# Mutating a Nanobody Against an Unannotated Protein from *Nocardioides psychrotolerans*

The target is an unannotated protein from the bacterium *Nocardioides psychrotolerans*, and the binder is a nanobody.

Target sequence: MRFVIFVIDSDTNTGGPGEMAAIDAFNDKLRANGHWVMAFGMQKPGADSIQSPDEFYSGQWIIEAEDLDTAQALAAEGSKACNRRVELRAFL

Starting binder, numbered sequentially along the chain: QVQLQESGGGLVQAGGSLRLSCAVSGIKISENYMYWYRQAPGKQRELVAIIFDDGETLYADSAKGRFTISRDNTKNTVYLQMDNLKPEDTAVYYCNALIGPKMYWGQGTQVTVSS

The two are predicted to dock like this:
Amino acid sequence: MRFVIFVIDSDTNTGGPGEMAAIDAFNDKLRANGHWVMAFGMQKPGADSIQSPDEFYSGQWIIEAEDLDTAQALAAEGSKACNRRVELRAFL
Amino acid sequence: QVQLQESGGGLVQAGGSLRLSCAVSGIKISENYMYWYRQAPGKQRELVAIIFDDGETLYADSAKGRFTISRDNTKNTVYLQMDNLKPEDTAVYYCNALIGPKMYWGQGTQVTVSS
């Protein structure tokens, strides 16, 4: 099954030291265990955004997982790695 | 073989407390990520808390501020302290580990919170 882990950010949220190394380690684990599909970052929405974002998506992982329980565990690992809240959504 | 056994569930009044235990064998909990899930009747199983191998913790919004995950590495045992319990916390609680691509589950322990 495929899932998206959306990374949630805000103007008051800042990354911690070593976050890039933690994200790299999480990405390596995803690859090693067959969960990796893709991941990427996104720019903060501009002033011309349709929404007025107190929070916004700053990136995402697309993963392959056997079930929702596995996807939830991986989402929690991603949240720790990037020190940000995440939202998990199943494809379809 | 990885084995997980939950204990400490039961009946408690709203506002009460319970401490769940998960005895683990076949892996070292100090080297793995350990999870608590719960499943209420007619609902999907949901993640409640996680303790990482470095001892850092994360909680679902429904558990934050009321539940505390902890561990004793010498006993290879994970705990869930549940305080200020609500009827909505009534569920079967499962201890879990994700090792490589595979999840390992305990049999669960029933928590029932009466109003």

Every structure and every outcome below is computed, not measured: the rankings come from a model's own judgment of the interface, and no binding was tested.

## 1. Aspartate in place of Pro101

The first trial put aspartate in place of Pro101, in the binder's CDR3 loop. The mutant ranked higher than the starting design and became the working design. The contacts explain little of this. Proline had only grazed the target's Asn33 and His35, and aspartate did no more. The one listed gain was elsewhere, a hydrogen bond from the backbone of the binder's Arg45 to the target's Gln72. A plausible inference is that a charged, polar side chain suits these two polar target residues better than proline does.

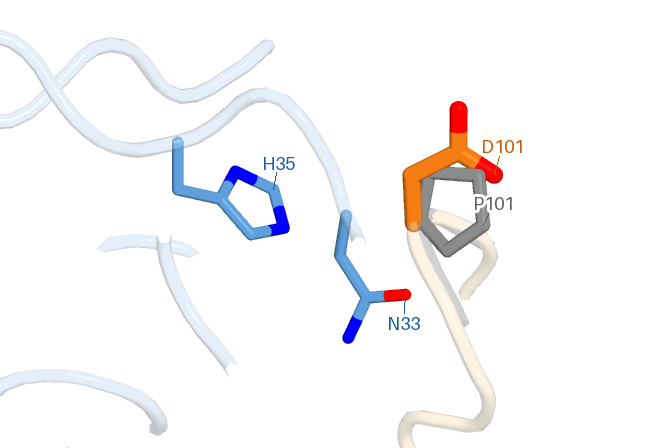
Aspartate in place of Pro101 near the target's Asn33 and His35; the old side chain is gray, the new one orange and the target's residues blue. These views use one predicted model apiece and draw its polar contacts as dashes; a bond that most other predictions lack is treated as absent in the text.

## 2. Aspartate in place of Gly100

The next mutation was aspartate in place of Gly100, one position earlier in CDR3. Computed binding went up, and the mutation was kept. The new side chain itself made no lasting contact with the target, where glycine had made only a slight one. The change showed next door: the binder's Asp101 now lay against the target's Asn33 and His35 and formed a hydrogen bond to His35. In exchange, the binder's Leu98 lost its packing against Thr70 and Leu74. The benefit was probably indirect, with Asp100 favoring a loop arrangement that let Asp101 reach its polar partners.

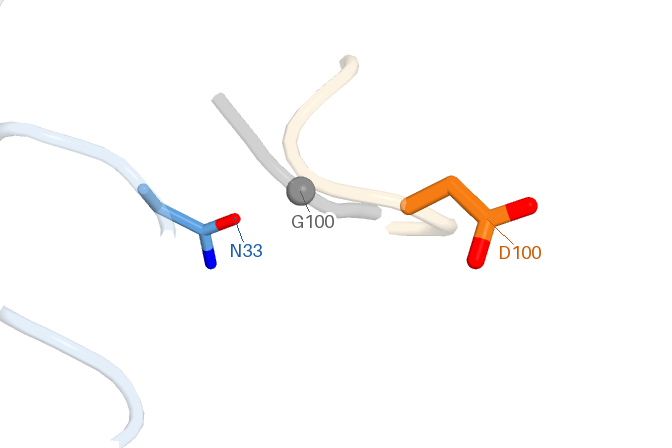
Aspartate in place of Gly100, with the target's Asn33.

## 3. Tyrosine in place of Asp54

This trial placed tyrosine at Asp54, in CDR2. The mutant was predicted to bind far worse, so the working design stayed as it was. Asp54 had formed a salt bridge with the target's Lys80. For the tyrosine version the model settled on no reliable pose, so its new contacts cannot be described. Tyrosine removes the negative charge and also adds a large ring, and either change could be at fault; this trial alone does not separate them.

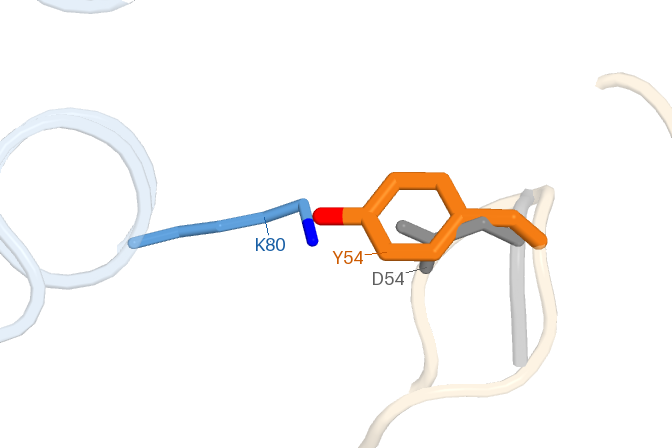
Tyrosine in place of Asp54, laid onto the earlier design's pose beside the target's Lys80.

## 4. Serine in place of Tyr35 and methionine in place of Phe52

Two mutations were made together: serine in place of Tyr35 in CDR1, and methionine in place of Phe52 in CDR2. The pair was computed to be highly unfavorable and was dropped. In the working design, Tyr35 rested against the target's Ala73, while Phe52 covered Glu77 and the long side chain of Lys80. The double mutant gave no dependable pose. Both changes remove an aromatic ring from the face that meets the target's helix, and that shared loss may explain the drop, though the trial cannot say which position mattered more.

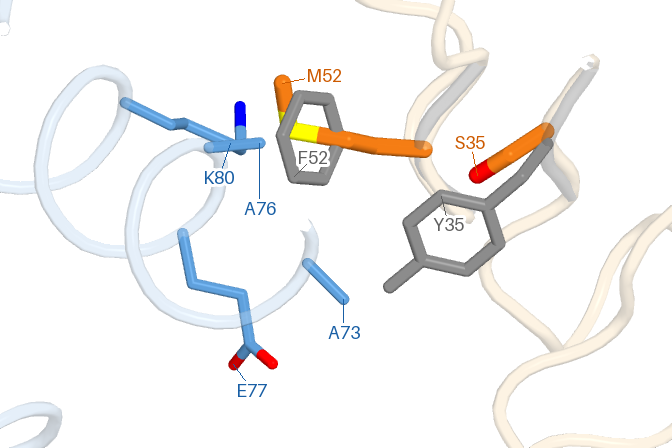
Serine in place of Tyr35 and methionine in place of Phe52, laid onto the earlier pose near the target's Ala73, Ala76, Glu77 and Lys80.

## 5. Aspartate in place of Glu56 and tyrosine in place of Leu98

Here aspartate replaced Glu56 in CDR2 and tyrosine replaced Leu98 in CDR3. Together they ranked higher, and both were carried forward. Asp56 kept the salt bridge that Glu56 had made with the target's Lys80. Position 98 changed much more. Leucine had touched Ala73 and Glu77 only lightly, whereas Tyr98 packed against Thr70, Ala73 and Leu74 and formed a hydrogen bond to His35. Tyrosine can do both because it joins a broad ring to a polar hydroxyl group. The contacts point toward position 98, but the improvement belongs to the pair.

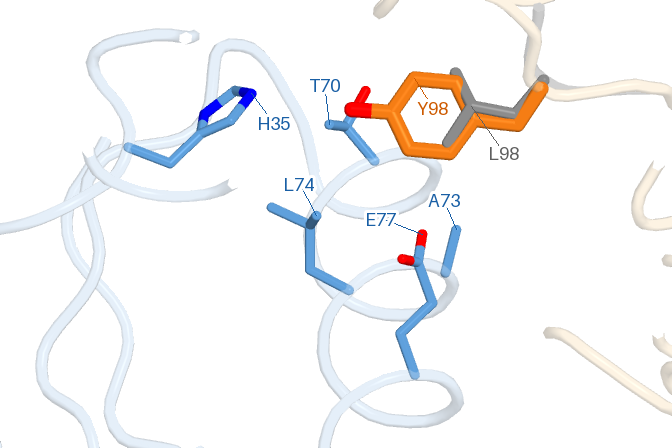
Tyrosine in place of Leu98 among the target's His35, Thr70, Ala73, Leu74 and Glu77.

## 6. Phenylalanine in place of Tyr98 and tyrosine in place of Asp101

Both mutations in this trial fell in CDR3: phenylalanine in place of Tyr98, and tyrosine in place of Asp101. Computed binding went down sharply, and neither was kept. Phe98 still packed against the target's Thr70, Ala73 and Leu74 but lost the hydrogen bond to His35. Tyr101 stayed against Asn33 and likewise lost its contact and hydrogen bond with His35. The binder's Leu58 also came away from Ser79. Losing both polar links to His35 at once is a likely cause, although the two mutations cannot be judged separately.

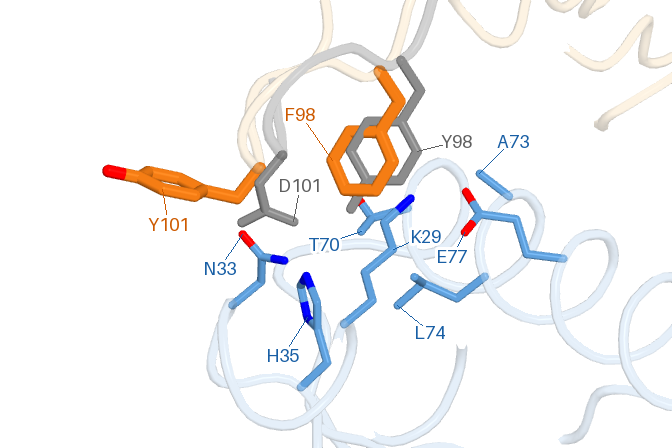
Phenylalanine in place of Tyr98 and tyrosine in place of Asp101, near the target's Asn33, His35, Thr70, Ala73 and Leu74.

## 7. Lysine in place of Asp101

Lysine in place of Asp101 tested this CDR3 position alone. The mutant ranked lower, and aspartate was retained. Lys101 still lay against the target's Asn33, but the contact and hydrogen bond with His35 were gone. The binder's Tyr98 also lost its packing against Ala73 and Leu74. The lost hydrogen bond to His35 probably accounts for at least part of the decline.

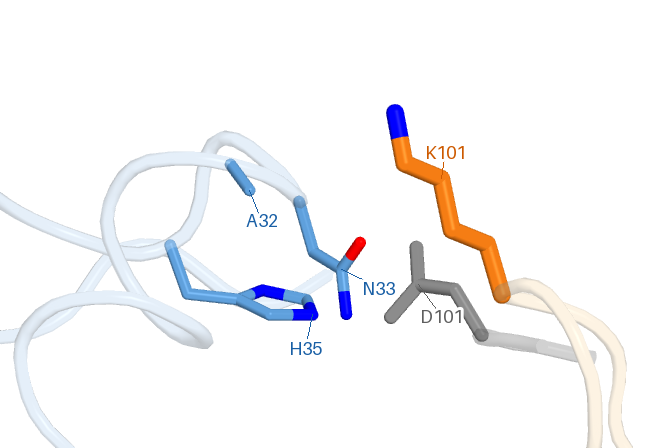
Lysine in place of Asp101, with the target's Ala32, Asn33 and His35.

## 8. Isoleucine in place of Leu58

In CDR2, isoleucine was put in place of Leu58. It ranked about level with the working design, which was left unchanged. Leucine had packed against the target's Ala76, Ser79 and Lys80; isoleucine kept the last two and gave up Ala76. The near tie is unsurprising, since the two side chains are about equal in size and equally greasy.

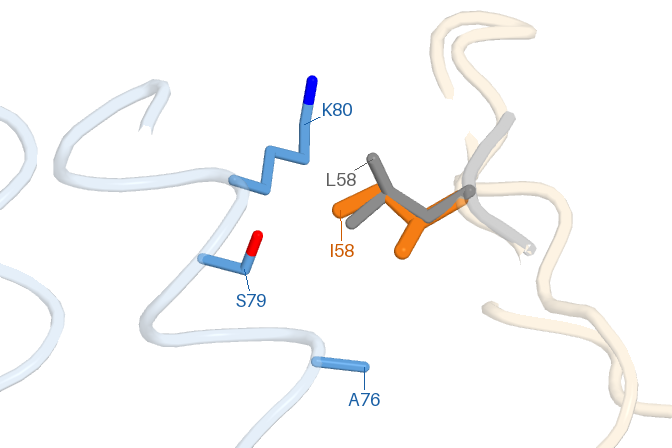
Isoleucine in place of Leu58 beside the target's Ala76, Ser79 and Lys80.

## 9. Asparagine in place of Tyr33, valine in place of Ile50 and glutamine in place of Leu58

Three mutations were combined: asparagine in place of Tyr33 in CDR1, and, in CDR2, valine in place of Ile50 and glutamine in place of Leu58. The trio was predicted to bind better and entered the working design. Two of the changes thinned the contacts: the binder's Asn33 only brushed the target's Glu77, which Tyr33 had packed against, and Val50 had little left of Ile50's contact with Ala76. Gln58 exchanged leucine's packing for a hydrogen bond to Ser79, and the binder's Phe52 now reached Ala76. A polar side chain facing polar Ser79 may have helped, but no single mutation can be credited.

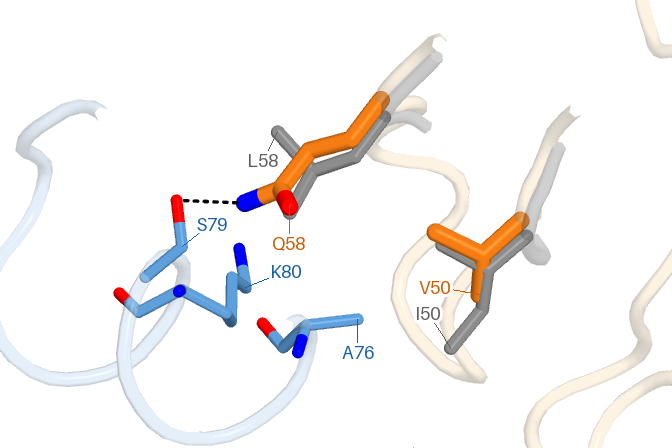
Glutamine in place of Leu58 and valine in place of Ile50, near the target's Ala76, Ser79 and Lys80.

## 10. Alanine in place of Asp101

This trial returned to CDR3 with alanine in place of Asp101. The change was computed to be unfavorable, and the working design kept its aspartate. Ala101 remained against the target's Asn33 but lost both the contact and the hydrogen bond with His35, and the binder's Tyr98 let go of Leu74. Alanine's side chain has no polar group with which to replace that hydrogen bond. The same loss accompanied lysine here, so the two results agree.

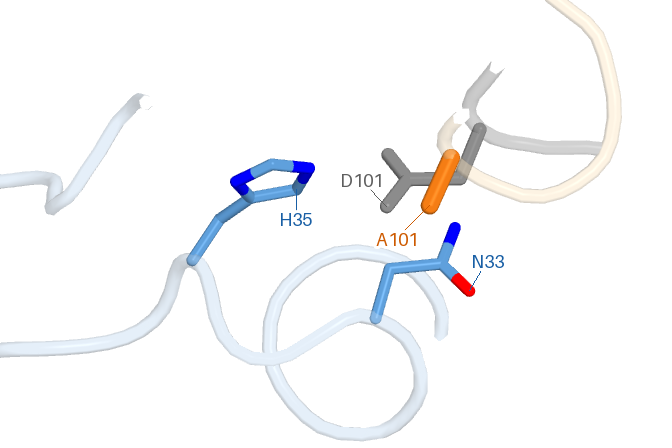
Alanine in place of Asp101, with the target's Asn33 and His35.

## 11. Isoleucine in place of Phe52 and glutamate in place of Tyr98

Isoleucine replaced Phe52 in CDR2 while glutamate replaced Tyr98 in CDR3. The double mutant ranked far lower and was rejected. Beforehand, Phe52 had packed against the target's Ala76 and Lys80, and Tyr98 against Thr70, Ala73 and Leu74. No trustworthy pose emerged afterwards. Each mutation removes an aromatic ring, and glutamate also brings a charge to a patch that includes greasy Ala73 and Leu74. Either could have contributed, and the trial does not apportion the blame.

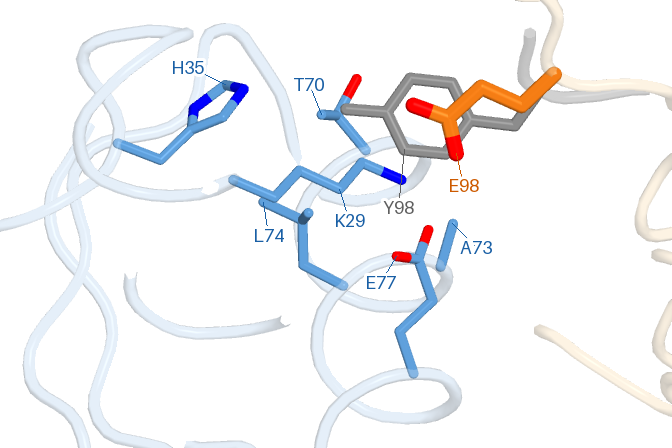
Glutamate in place of Tyr98, laid onto the earlier pose among the target's His35, Thr70, Ala73 and Leu74.

## 12. Lysine in place of Tyr98

Lysine in place of Tyr98 was tried by itself. Its predicted binding was far worse, and tyrosine stayed. The ring had been lying against the target's Thr70, Ala73 and Leu74, and with lysine the model again found no pose worth trusting. As a single mutation, this ties the large drop to position 98. The likely reason is that a charged, ringless chain makes a poor substitute for an aromatic one beside alanine and leucine.

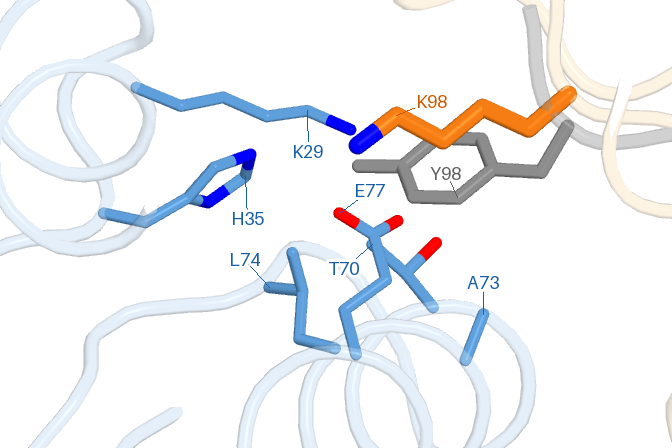
Lysine in place of Tyr98, laid onto the earlier pose among the target's His35, Thr70, Ala73 and Leu74.

## 13. Arginine in place of Tyr35, asparagine in place of Asp56 and phenylalanine in place of Tyr98

This trial joined arginine in place of Tyr35 (CDR1), asparagine in place of Asp56 (CDR2) and phenylalanine in place of Tyr98 (CDR3). Computed binding fell a long way, and none of the three was adopted. They replaced a ring against the target's Ala73, a salt bridge with Lys80, and a ring against Thr70, Ala73 and Leu74. The resulting pose was too uncertain to read. One possible contributor is that asparagine, being neutral, cannot form the salt bridge that Asp56 made, but the three effects remain tangled.

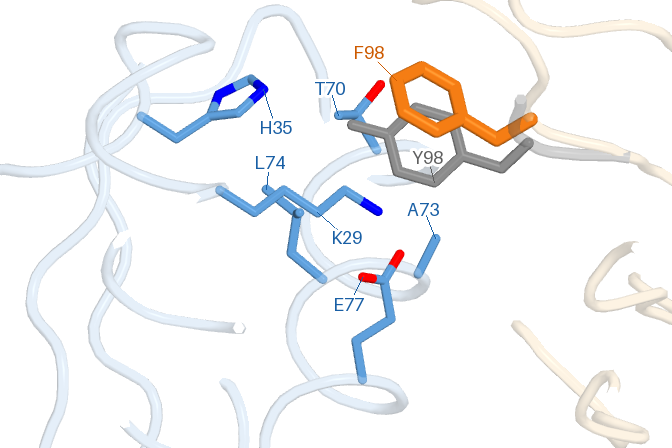
Phenylalanine in place of Tyr98, laid onto the earlier pose among the target's His35, Thr70, Ala73 and Leu74.

## 14. Tyrosine in place of Met103

Tyrosine in place of Met103 changed the far end of CDR3. The mutant was computed to be strongly unfavorable, so methionine remained. Met103 had packed against the target's Asp69 and Thr70. Tyr103 made only faint contact with Glu66, Asp67 and Thr70, and the binder's Tyr98 lost its hold on Thr70 and Leu74. The bulkier, stiffer ring probably could not fit where the flexible methionine had.

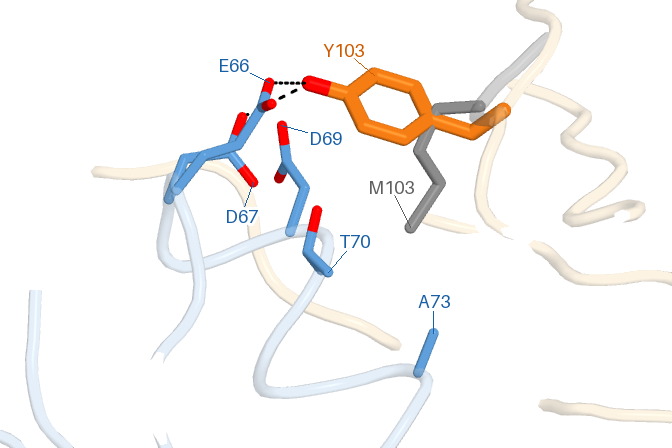
Tyrosine in place of Met103, near the target's Glu66, Asp67, Asp69 and Thr70.

## 15. Histidine in place of Tyr35

In CDR1, histidine took the place of Tyr35. The mutant ranked about the same, and the working design was not changed. The binder's His35 had only a weak contact with the target's Ala73, where tyrosine had packed firmly, while the binder's Phe52 picked up packing against Glu77. Histidine is smaller than tyrosine but still aromatic, which may be why so little was lost.

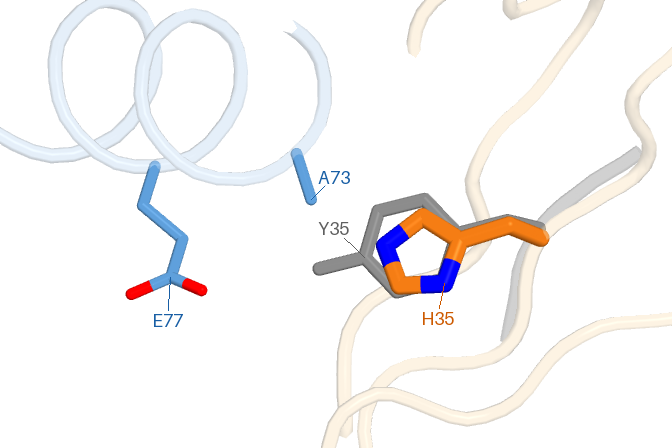
Histidine in place of Tyr35, with the target's Ala73 and Glu77.

## 16. Glycine in place of Asp54

Glycine in place of Asp54 stripped this CDR2 position of its side chain. Predicted binding was essentially unchanged, and aspartate was kept. The salt bridge with the target's Lys80 disappeared, and the binder's Tyr98 lost its packing against Thr70, while Phe52 gained contact with Glu77. The binder's Asp56 also pairs with Lys80, so the bridge from Asp54 may have been partly redundant. If so, the trouble with tyrosine here was more likely its bulk than the missing charge.

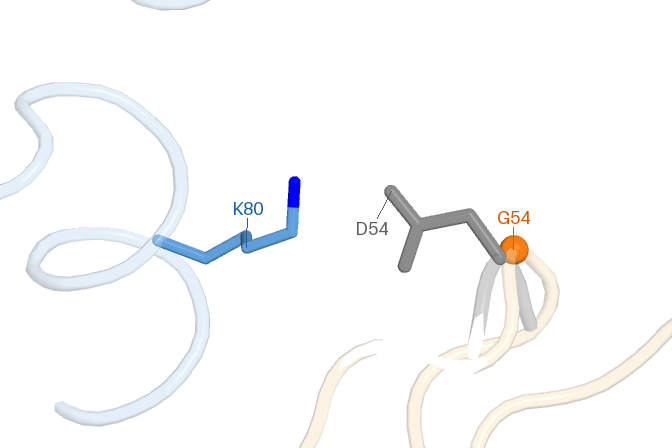
Glycine in place of Asp54, with the target's Lys80.

## The best design

The best design was the one that came out of trial 9. It ranked far higher than the starting nanobody and differs from it by Asn33, Val50, Asp56, Gln58, Tyr98, Asp100 and Asp101.

Final binder: QVQLQESGGGLVQAGGSLRLSCAVSGIKISENNMYWYRQAPGKQRELVAVIFDDGDTQYADSAKGRFTISRDNTKNTVYLQMDNLKPEDTAVYYCNAYIDDKMYWGQGTQVTVSS

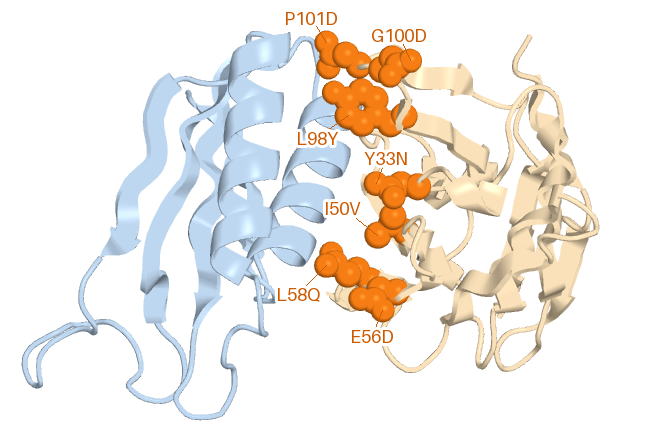
The whole final complex, with the target pale blue, the binder pale orange and the side chains that differ from the start shown as orange spheres.

## What this target wants from a binder

The predictions favor an aromatic residue at binder position 98, against the target's Thr70, Ala73 and Leu74. Tyrosine is the best supported choice: lysine alone was very costly, and glutamate and phenylalanine appeared only in combinations that fared badly. Position 101 favors aspartate, which can hydrogen bond to the target's His35; lysine and alanine both lost that bond and ranked lower. Position 103 favors flexible methionine over a bulky ring.

In CDR2, the target's Lys80 calls for negative charge. Asp56 supplies it, though its neutral replacement was tested only alongside other mutations. Position 54 tolerates glycine but not tyrosine, so bulk is the thing to avoid there. Position 58 accepts leucine or isoleucine about equally, and glutamine, facing Ser79, arrived with a favorable trio. Aromatic residues look sensible at positions 35 and 52: histidine served about as well as tyrosine at 35, while the ringless replacements at both positions failed only in company.

The framework was never varied, so its value is inferred from contacts alone. Tyr37, Arg45 and Trp105 gather around the target's Asp69, and Leu47 meets Gln72; these are reasonable to preserve. One untested weak spot is the binder's Lys64, which sits near the target's Arg85 with the same charge.